# Substitutions in a minibinder against a DUF7793 protein

The target is the DUF7793 domain-containing protein from Saprospira grandis.

Target sequence: MDCGHLSFIANSNIILLRIEANYYMEQADSLSVRKNLRILAAQKESPVYLLVDMRQIKGASAAGRKVFADKEEPLAEVCALWVKSPLSKLLGNFLLGINKPVFPAAVFKQKEKAIAWIQEQIKE

Starting binder sequence: SMSREEFAMRLFFILIGMTVEELGDFLREYGIHGDKFEDLMNRIKNAGDEAELKKVVKEVVNAIIKKLQ

Predicted starting complex, target first:
Amino acid sequence: MDCGHLSFIANSNIILLRIEANYYMEQADSLSVRKNLRILAAQKESPVYLLVDMRQIKGASAAGRKVFADKEEPLAEVCALWVKSPLSKLLGNFLLGINKPVFPAAVFKQKEKAIAWIQEQIKE
Amino acid sequence: SMSREEFAMRLFFILIGMTVEELGDFLREYGIHGDKFEDLMNRIKNAGDEAELKKVVKEVVNAIIKKLQ
Repeated sequence: MDCGHLSFIANSNIILLRIEANYYMEQADSLSVRKNLRILAAQKESPVYLLVDMRQIKGASAAGRKVFADKEEPLAEVCALWVKSPLSKLLGNFLLGINKPVFPAAVFKQKEKAIAWIQEQIKE
Repeated sequence: SMSREEFAMRLFFILIGMTVEELGDFLREYGIHGDKFEDLMNRIKNAGDEAELKKVVKEVVNAIIKKLQ
């Protein structure tokens, strides 16, 4: 995928999506991410547990955003969003309160806190 | 036209990852300026902790939603 790289976090079922620097997500990119997440999670017979590194994302088109917001075909079972600054963390979490996904989602500045939060969601 | 939920999703991708300077440019481009704007930007720049920043972030987002729907 040109938009980023998918990998499992070591010794876990958590998938890391690292979005390419300055990449602008189009609909085809978002559809590719959803498809490949499902393929990877199926290898471990697991739901999609997702950590998104969006520290360098440029943006997403309306059609790309609709794929991520689709309530009938949810992107993930749990999703943590990793961002670079406290401003982005607070903006992101406030906006997630307005447009709540059908799955647990939260924004973190620290990778390790995002991973721990996902693991807590999985136990529930 | 656009629901509050759709607008929030659009704003999420526009604002996530912006620097303070880029946020200021965005607000000015959409007509948010004057004494209120300067107060908000100074508070963001000078926030001493996350609690202060959280209060300002709420005000900024609410101002954007009101202005730019």

All structures here are computed models, and every binding outcome is predicted from them rather than measured.

## Helix 1, its adjoining loop and helix 2

The predicted outcome of Leu15→Phe in the binder is a large loss of binding. Leu15, on helix 1, rests against target Leu91, whereas the mutant has no reliable modeled placement on the target. Both side chains are hydrophobic, so the size and rigidity of the ring are the likely problem.

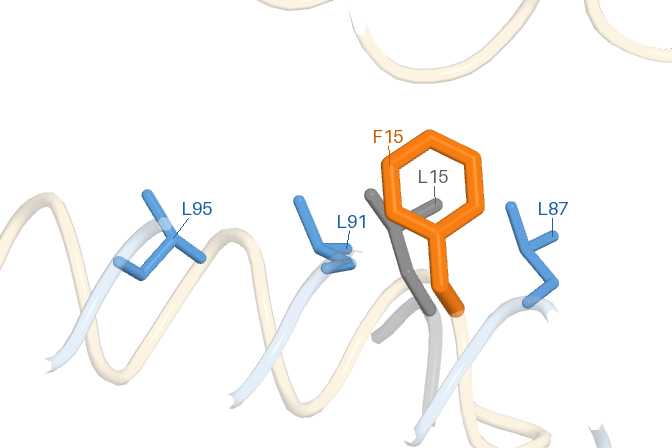
Leu15→Phe, with the old side chain in gray, the new one in orange, and target Leu87, Leu91 and Leu95 in blue. Dashes in these pictures mark polar contacts in a single prediction; some don't hold up in repeat predictions, and the text doesn't count them.

For the Tyr30→Leu mutant, the interface is predicted to bind better. Neither residue keeps a steady contact with the target from this helix 2 position, so contacts do not explain the gain. The mutant becomes the parent sequence, on which further substitutions are made.

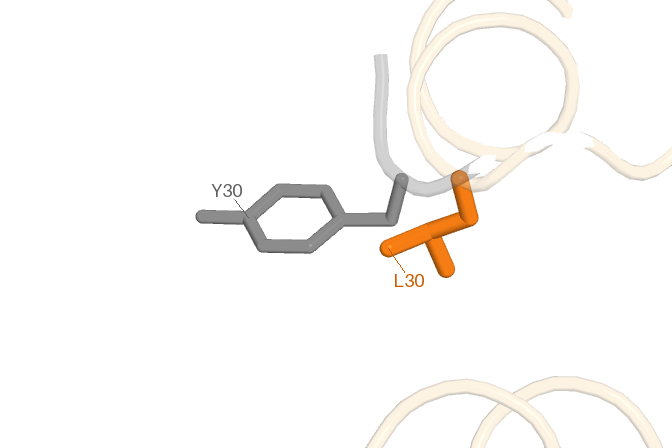
Tyr30→Leu, with no target residue near enough to draw.

With Leu15→Tyr, the binder is expected to fall far short of the parent sequence. In place of the packing between Leu15 and target Leu91, there is again no dependable bound arrangement. The two aromatic results suggest a space suited to a smaller, aliphatic side chain, and Leu15 stays.

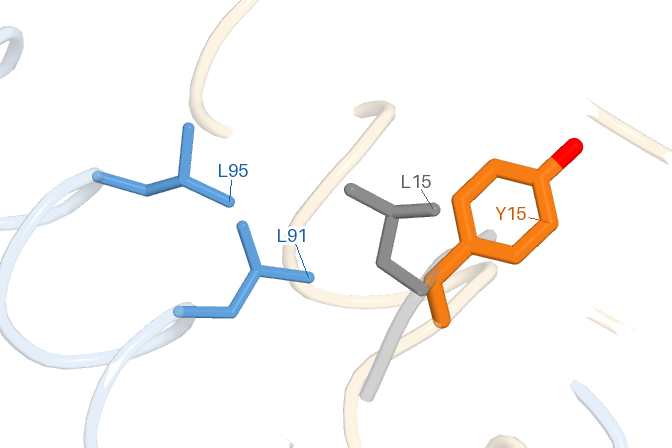
Leu15→Tyr beside target Leu91 and Leu95.

The computed outcome of Gly17→Asn is a gain in binding. Gly17, in the loop after helix 1, only grazes target Lys84 and Ser88. Asn17 hydrogen-bonds to the backbone of target Met54 and Ile57, and binder Glu5 gains a salt bridge with target Lys71. The amide plausibly anchors the loop to backbone groups that glycine cannot reach. Asn17 joins the parent sequence.

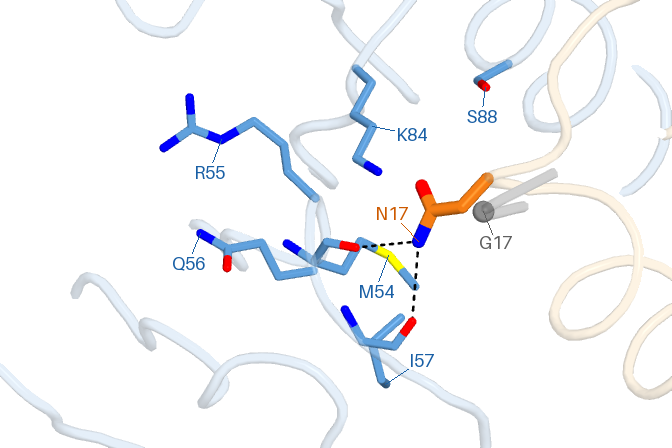
Gly17→Asn among target Met54, Arg55, Gln56, Ile57, Lys84 and Ser88.

## The middle helices and the patch around target Arg65

For the Lys45→Glu mutant, predicted binding is far worse. Lys45, on helix 3, has no lasting contact with the target, yet the mutant cannot be placed with confidence. The charge reversal may disturb the binder itself, though the contacts offer no explanation. Lys45 is kept.

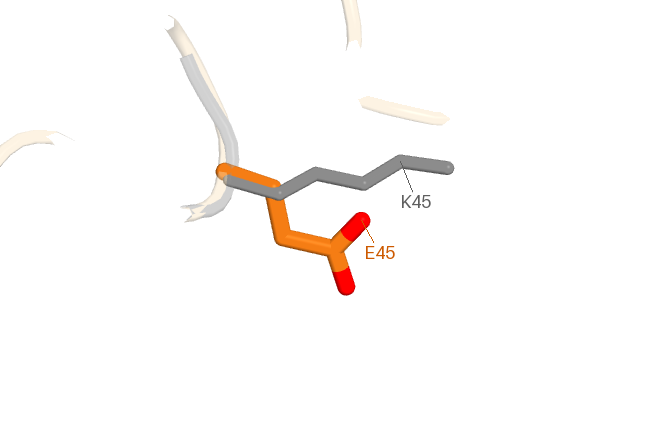
Lys45→Glu laid onto the parent's pose, with no target residue close enough to show.

With Met9→Gln, the binder is predicted to underperform the parent sequence by a wide margin. Met9, on helix 1, lies against target Arg65, while the glutamine mutant has no trustworthy docked position. This particular parent may depend on methionine's nonpolar packing, and Met9 stays.

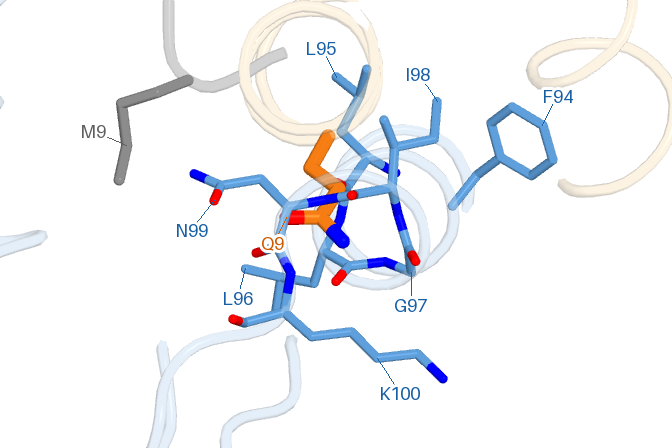
Met9→Gln laid onto the parent's pose, with the target stretch from Phe94 to Lys100.

The modeled outcome of Arg10→Gly is a large loss of binding. Binder Arg10 packs against target Arg65 despite their like charges, and Gly10 hardly reaches it. Binder Glu6 gains packing and a salt bridge with target Lys66. Lost packing and glycine's low helix propensity may outweigh the relief of repulsion here, and the substitution is dropped.

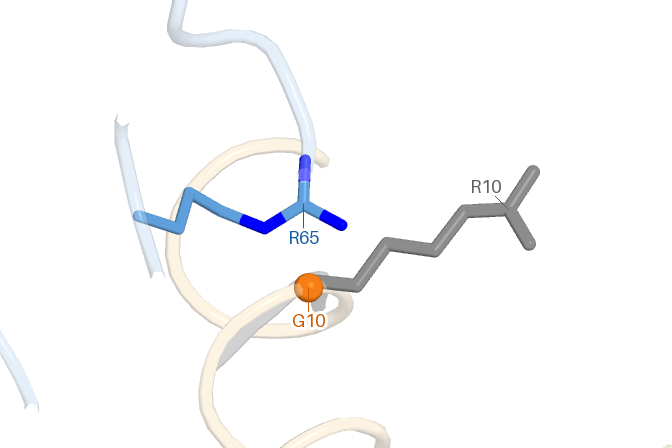
Arg10→Gly next to target Arg65.

For the Leu23→Ala mutant, the interface is computed to bind far worse. Leu23, on helix 2, only brushes target Leu87, but shortening it leaves the binding mode uncertain. So light a contact hardly explains the loss, and the leucine may also support the binder's core. It is retained.

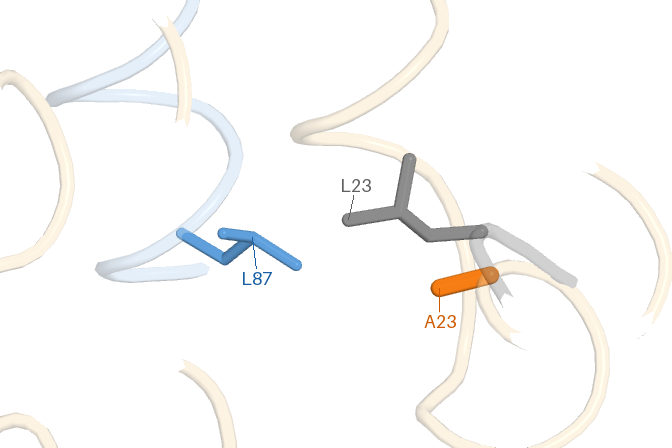
Leu23→Ala laid onto the parent's pose, near target Leu87.

## Helix 4 at target Leu90, and helix 3

With Lys54→Met, the binder is expected to perform far below the parent sequence. Lys54, on helix 4, leans on target Leu90. Methionine would seem a natural partner for leucine, yet the mutant yields no convincing complex and is set aside.

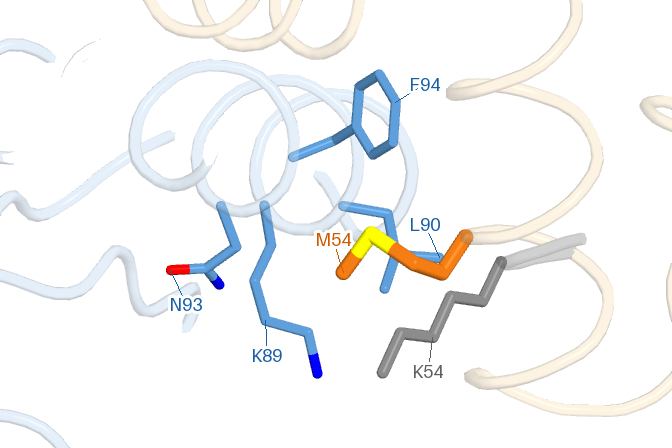
Lys54→Met laid onto the parent's pose, with target Lys89, Leu90, Asn93 and Phe94.

The predicted outcome of Lys54→Ala is a large gain in binding. Alanine keeps the contact with target Leu90 using only a methyl group. Binder Met9 gains packing with target Asn99, while binder Glu5 loses its bridge to target Lys71 and binder Glu50 leaves target Leu90. Removing the positive charge cannot be the whole reason, since methionine does that too. A compact, helix-favoring residue may simply fit well here. Ala54 enters the parent sequence.

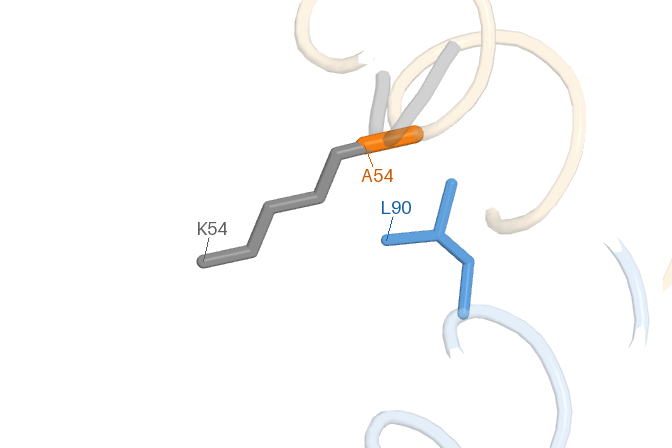
Lys54→Ala beside target Leu90.

For the Arg43→Lys mutant, modeled binding is far worse. The charge is conserved, and neither side chain holds on to the target from helix 3. However, binder Ala8 and Met9 lose contact with target Asn99, and binder Phe12 with target Val107, suggesting an indirect effect on how helix 1 sits. Arg43 remains.

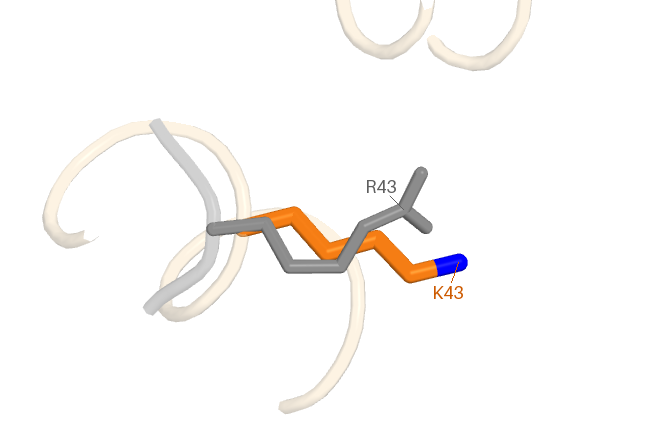
Arg43→Lys, with no target residue within drawing distance.

## Helix 1 along target Arg65 and Leu95 to Asn99

With Arg10→Gly, now alongside Ala54, the binder is predicted to underperform the parent sequence severely. Packing on target Arg65 again dwindles to a faint touch. Binder Ala8 and Met9 both lose target Asn99, and Met9 also loses target Ala69, consistent with a loosened helix 1. The parent is unchanged.

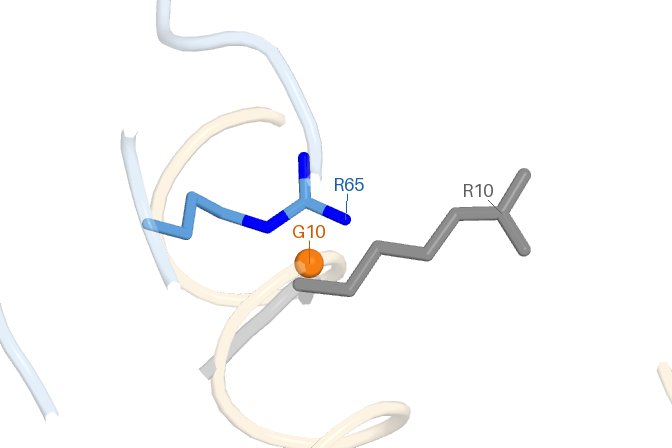
Arg10→Gly facing target Arg65.

The computed outcome of Leu11→Ile is a large loss of binding. Either isomer contacts target Leu95, but in the mutant binder Met9 parts from target Asn99 and binder Phe12 from target Val107. Isoleucine branches closer to the backbone, which may displace its neighbors in the helix. Leu11 stays.

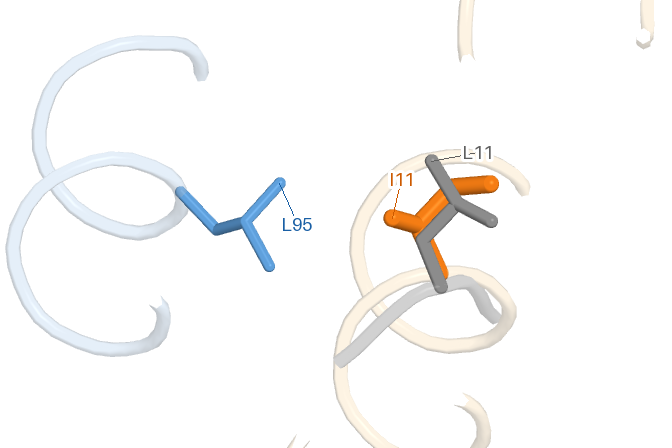
Leu11→Ile beside target Leu95.

For the Ala8→Leu + Arg10→Gly mutant, the interface is predicted to bind better. Leu8 meets target Ile98 and Asn99 as alanine does, but offers more nonpolar surface, while Gly10 scarcely contacts target Arg65. Binder Glu5 regains its salt bridge with target Lys71, and binder Ile16 and Leu23 settle against target Met54 and Leu87, respectively. In exchange, binder Arg4, Glu5 and Met9 lose their respective packing on target Ile98, Asn99 and Ala69.

Arg10→Gly alone fares far worse in the same parent, so Leu8 appears to compensate, perhaps by holding helix 1 in place. Leu8 is not tested alone, and whether Gly10 adds anything is unknown. Both substitutions are carried forward.

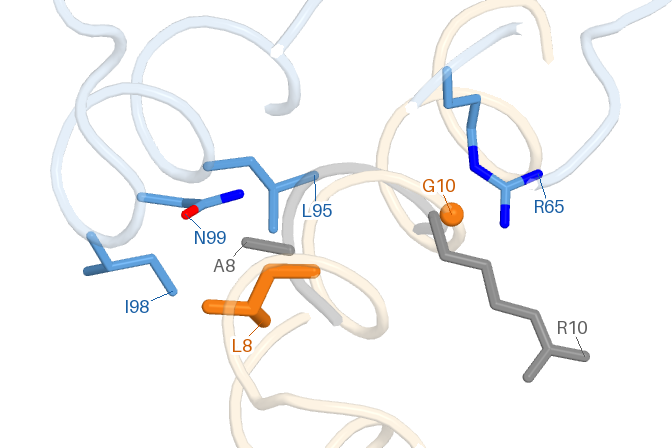
Ala8→Leu + Arg10→Gly with target Arg65, Leu95, Ile98 and Asn99.

With Met9→Gln in this new background, the binder is expected to perform much like the parent sequence. Gln9 preserves the packing on target Arg65 and adds a hydrogen bond to its backbone, while binder Phe13 loses contact with target Ile57. The contrast with the earlier large loss suggests that tolerance for a polar residue here depends on the rest of the binder. Met9 is kept.

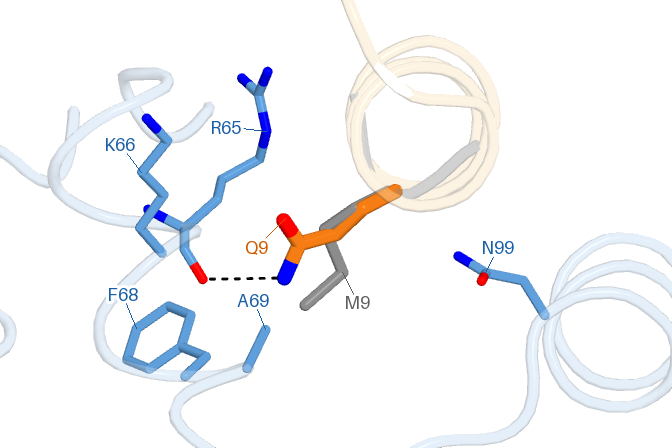
Met9→Gln among target Arg65, Lys66, Phe68, Ala69 and Asn99.

## Helices 1 and 4 along target Leu90 to Ile98

The modeled outcome of Arg4→Ala + Asn62→Gln is a large loss of binding. On helix 1, Arg4 hydrogen-bonds to the backbone of target Ile98, and on helix 4, Asn62 skims target Phe94. Neither replacement keeps a stable contact, although binder Met9 regains target Ala69. The lost hydrogen bond is a plausible cause, but the two effects cannot be separated. Neither substitution is adopted.

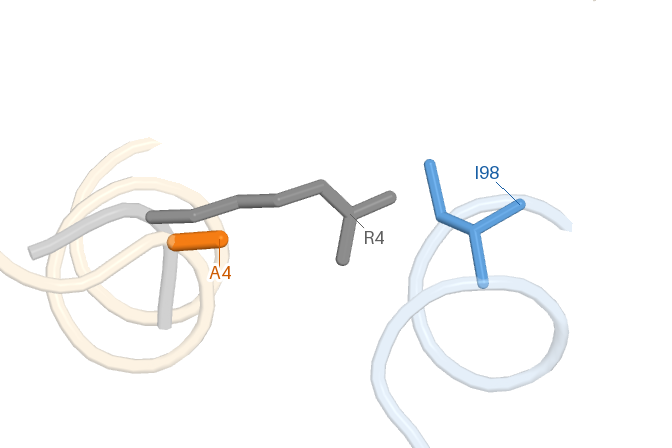
Arg4→Ala near target Ile98.

For the Ala54→Glu mutant, predicted binding is about the same. Glu54 rests on target Leu90 as alanine does, and binder Glu50 returns to that leucine. A longer side chain can therefore fit, so size alone does not explain the lysine and methionine results. A negative charge may be comfortable near target Lys89, though the parents differ too. Ala54 stays.

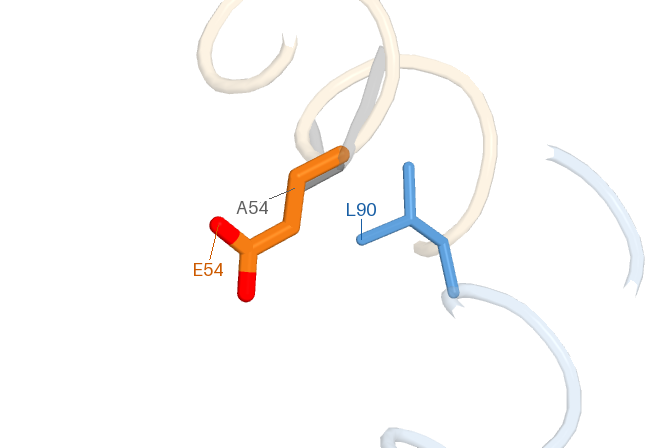
Ala54→Glu beside target Leu90.

## The whole interface

The best design carries Ala8→Leu + Arg10→Gly + Gly17→Asn + Tyr30→Leu + Lys54→Ala. It is predicted to bind far better than the starting binder, and its interface is modeled with confidence.

Final binder sequence: SMSREEFLMGLFFILINMTVEELGDFLRELGIHGDKFEDLMNRIKNAGDEAELAKVVKEVVNAIIKKLQ

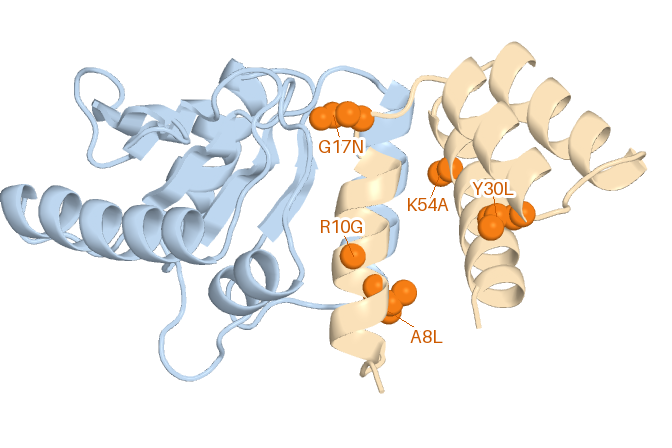
The final complex, with the target in pale blue, the binder in pale orange and the side chains that differ from the start as orange spheres.

The predictions favor a largely hydrophobic face built from binder helices 1 and 4. On helix 1, Phe12 sits among target Met54, Leu81, Gly92, Leu95, Leu96 and Val107, and Phe13 covers target Ile57, Gly59, Ala60, Arg65 and Phe68. Binder Ile16 meets target Met54 and Val83. On helix 4, Leu53, Val57, Lys58 and Val61 line the target surface formed by Pro86, Leu90, Leu91, Phe94 and Leu95. These binder positions are never varied, so their importance is inferred from contacts.

Around them, the models favor leucine at binder positions 11 and 15, leucine at 8 when glycine occupies 10, and methionine at 9, where glutamine is tolerated only in the later background. Alanine suits position 54, with glutamate about equal. Polar anchors complete the face: binder Asn17 and Arg4 bond to the target backbone, and binder Glu5 and Glu50 pair with target Lys71 and Lys89, respectively.

The predictions argue against aromatic rings at binder position 15, isoleucine at 11, lysine or methionine at 54, glycine at 10 without Leu8, and Arg4→Ala + Asn62→Gln. They also favor keeping binder Leu23, Leu30, Arg43 and Lys45, which influence predicted binding despite little or no contact with the target.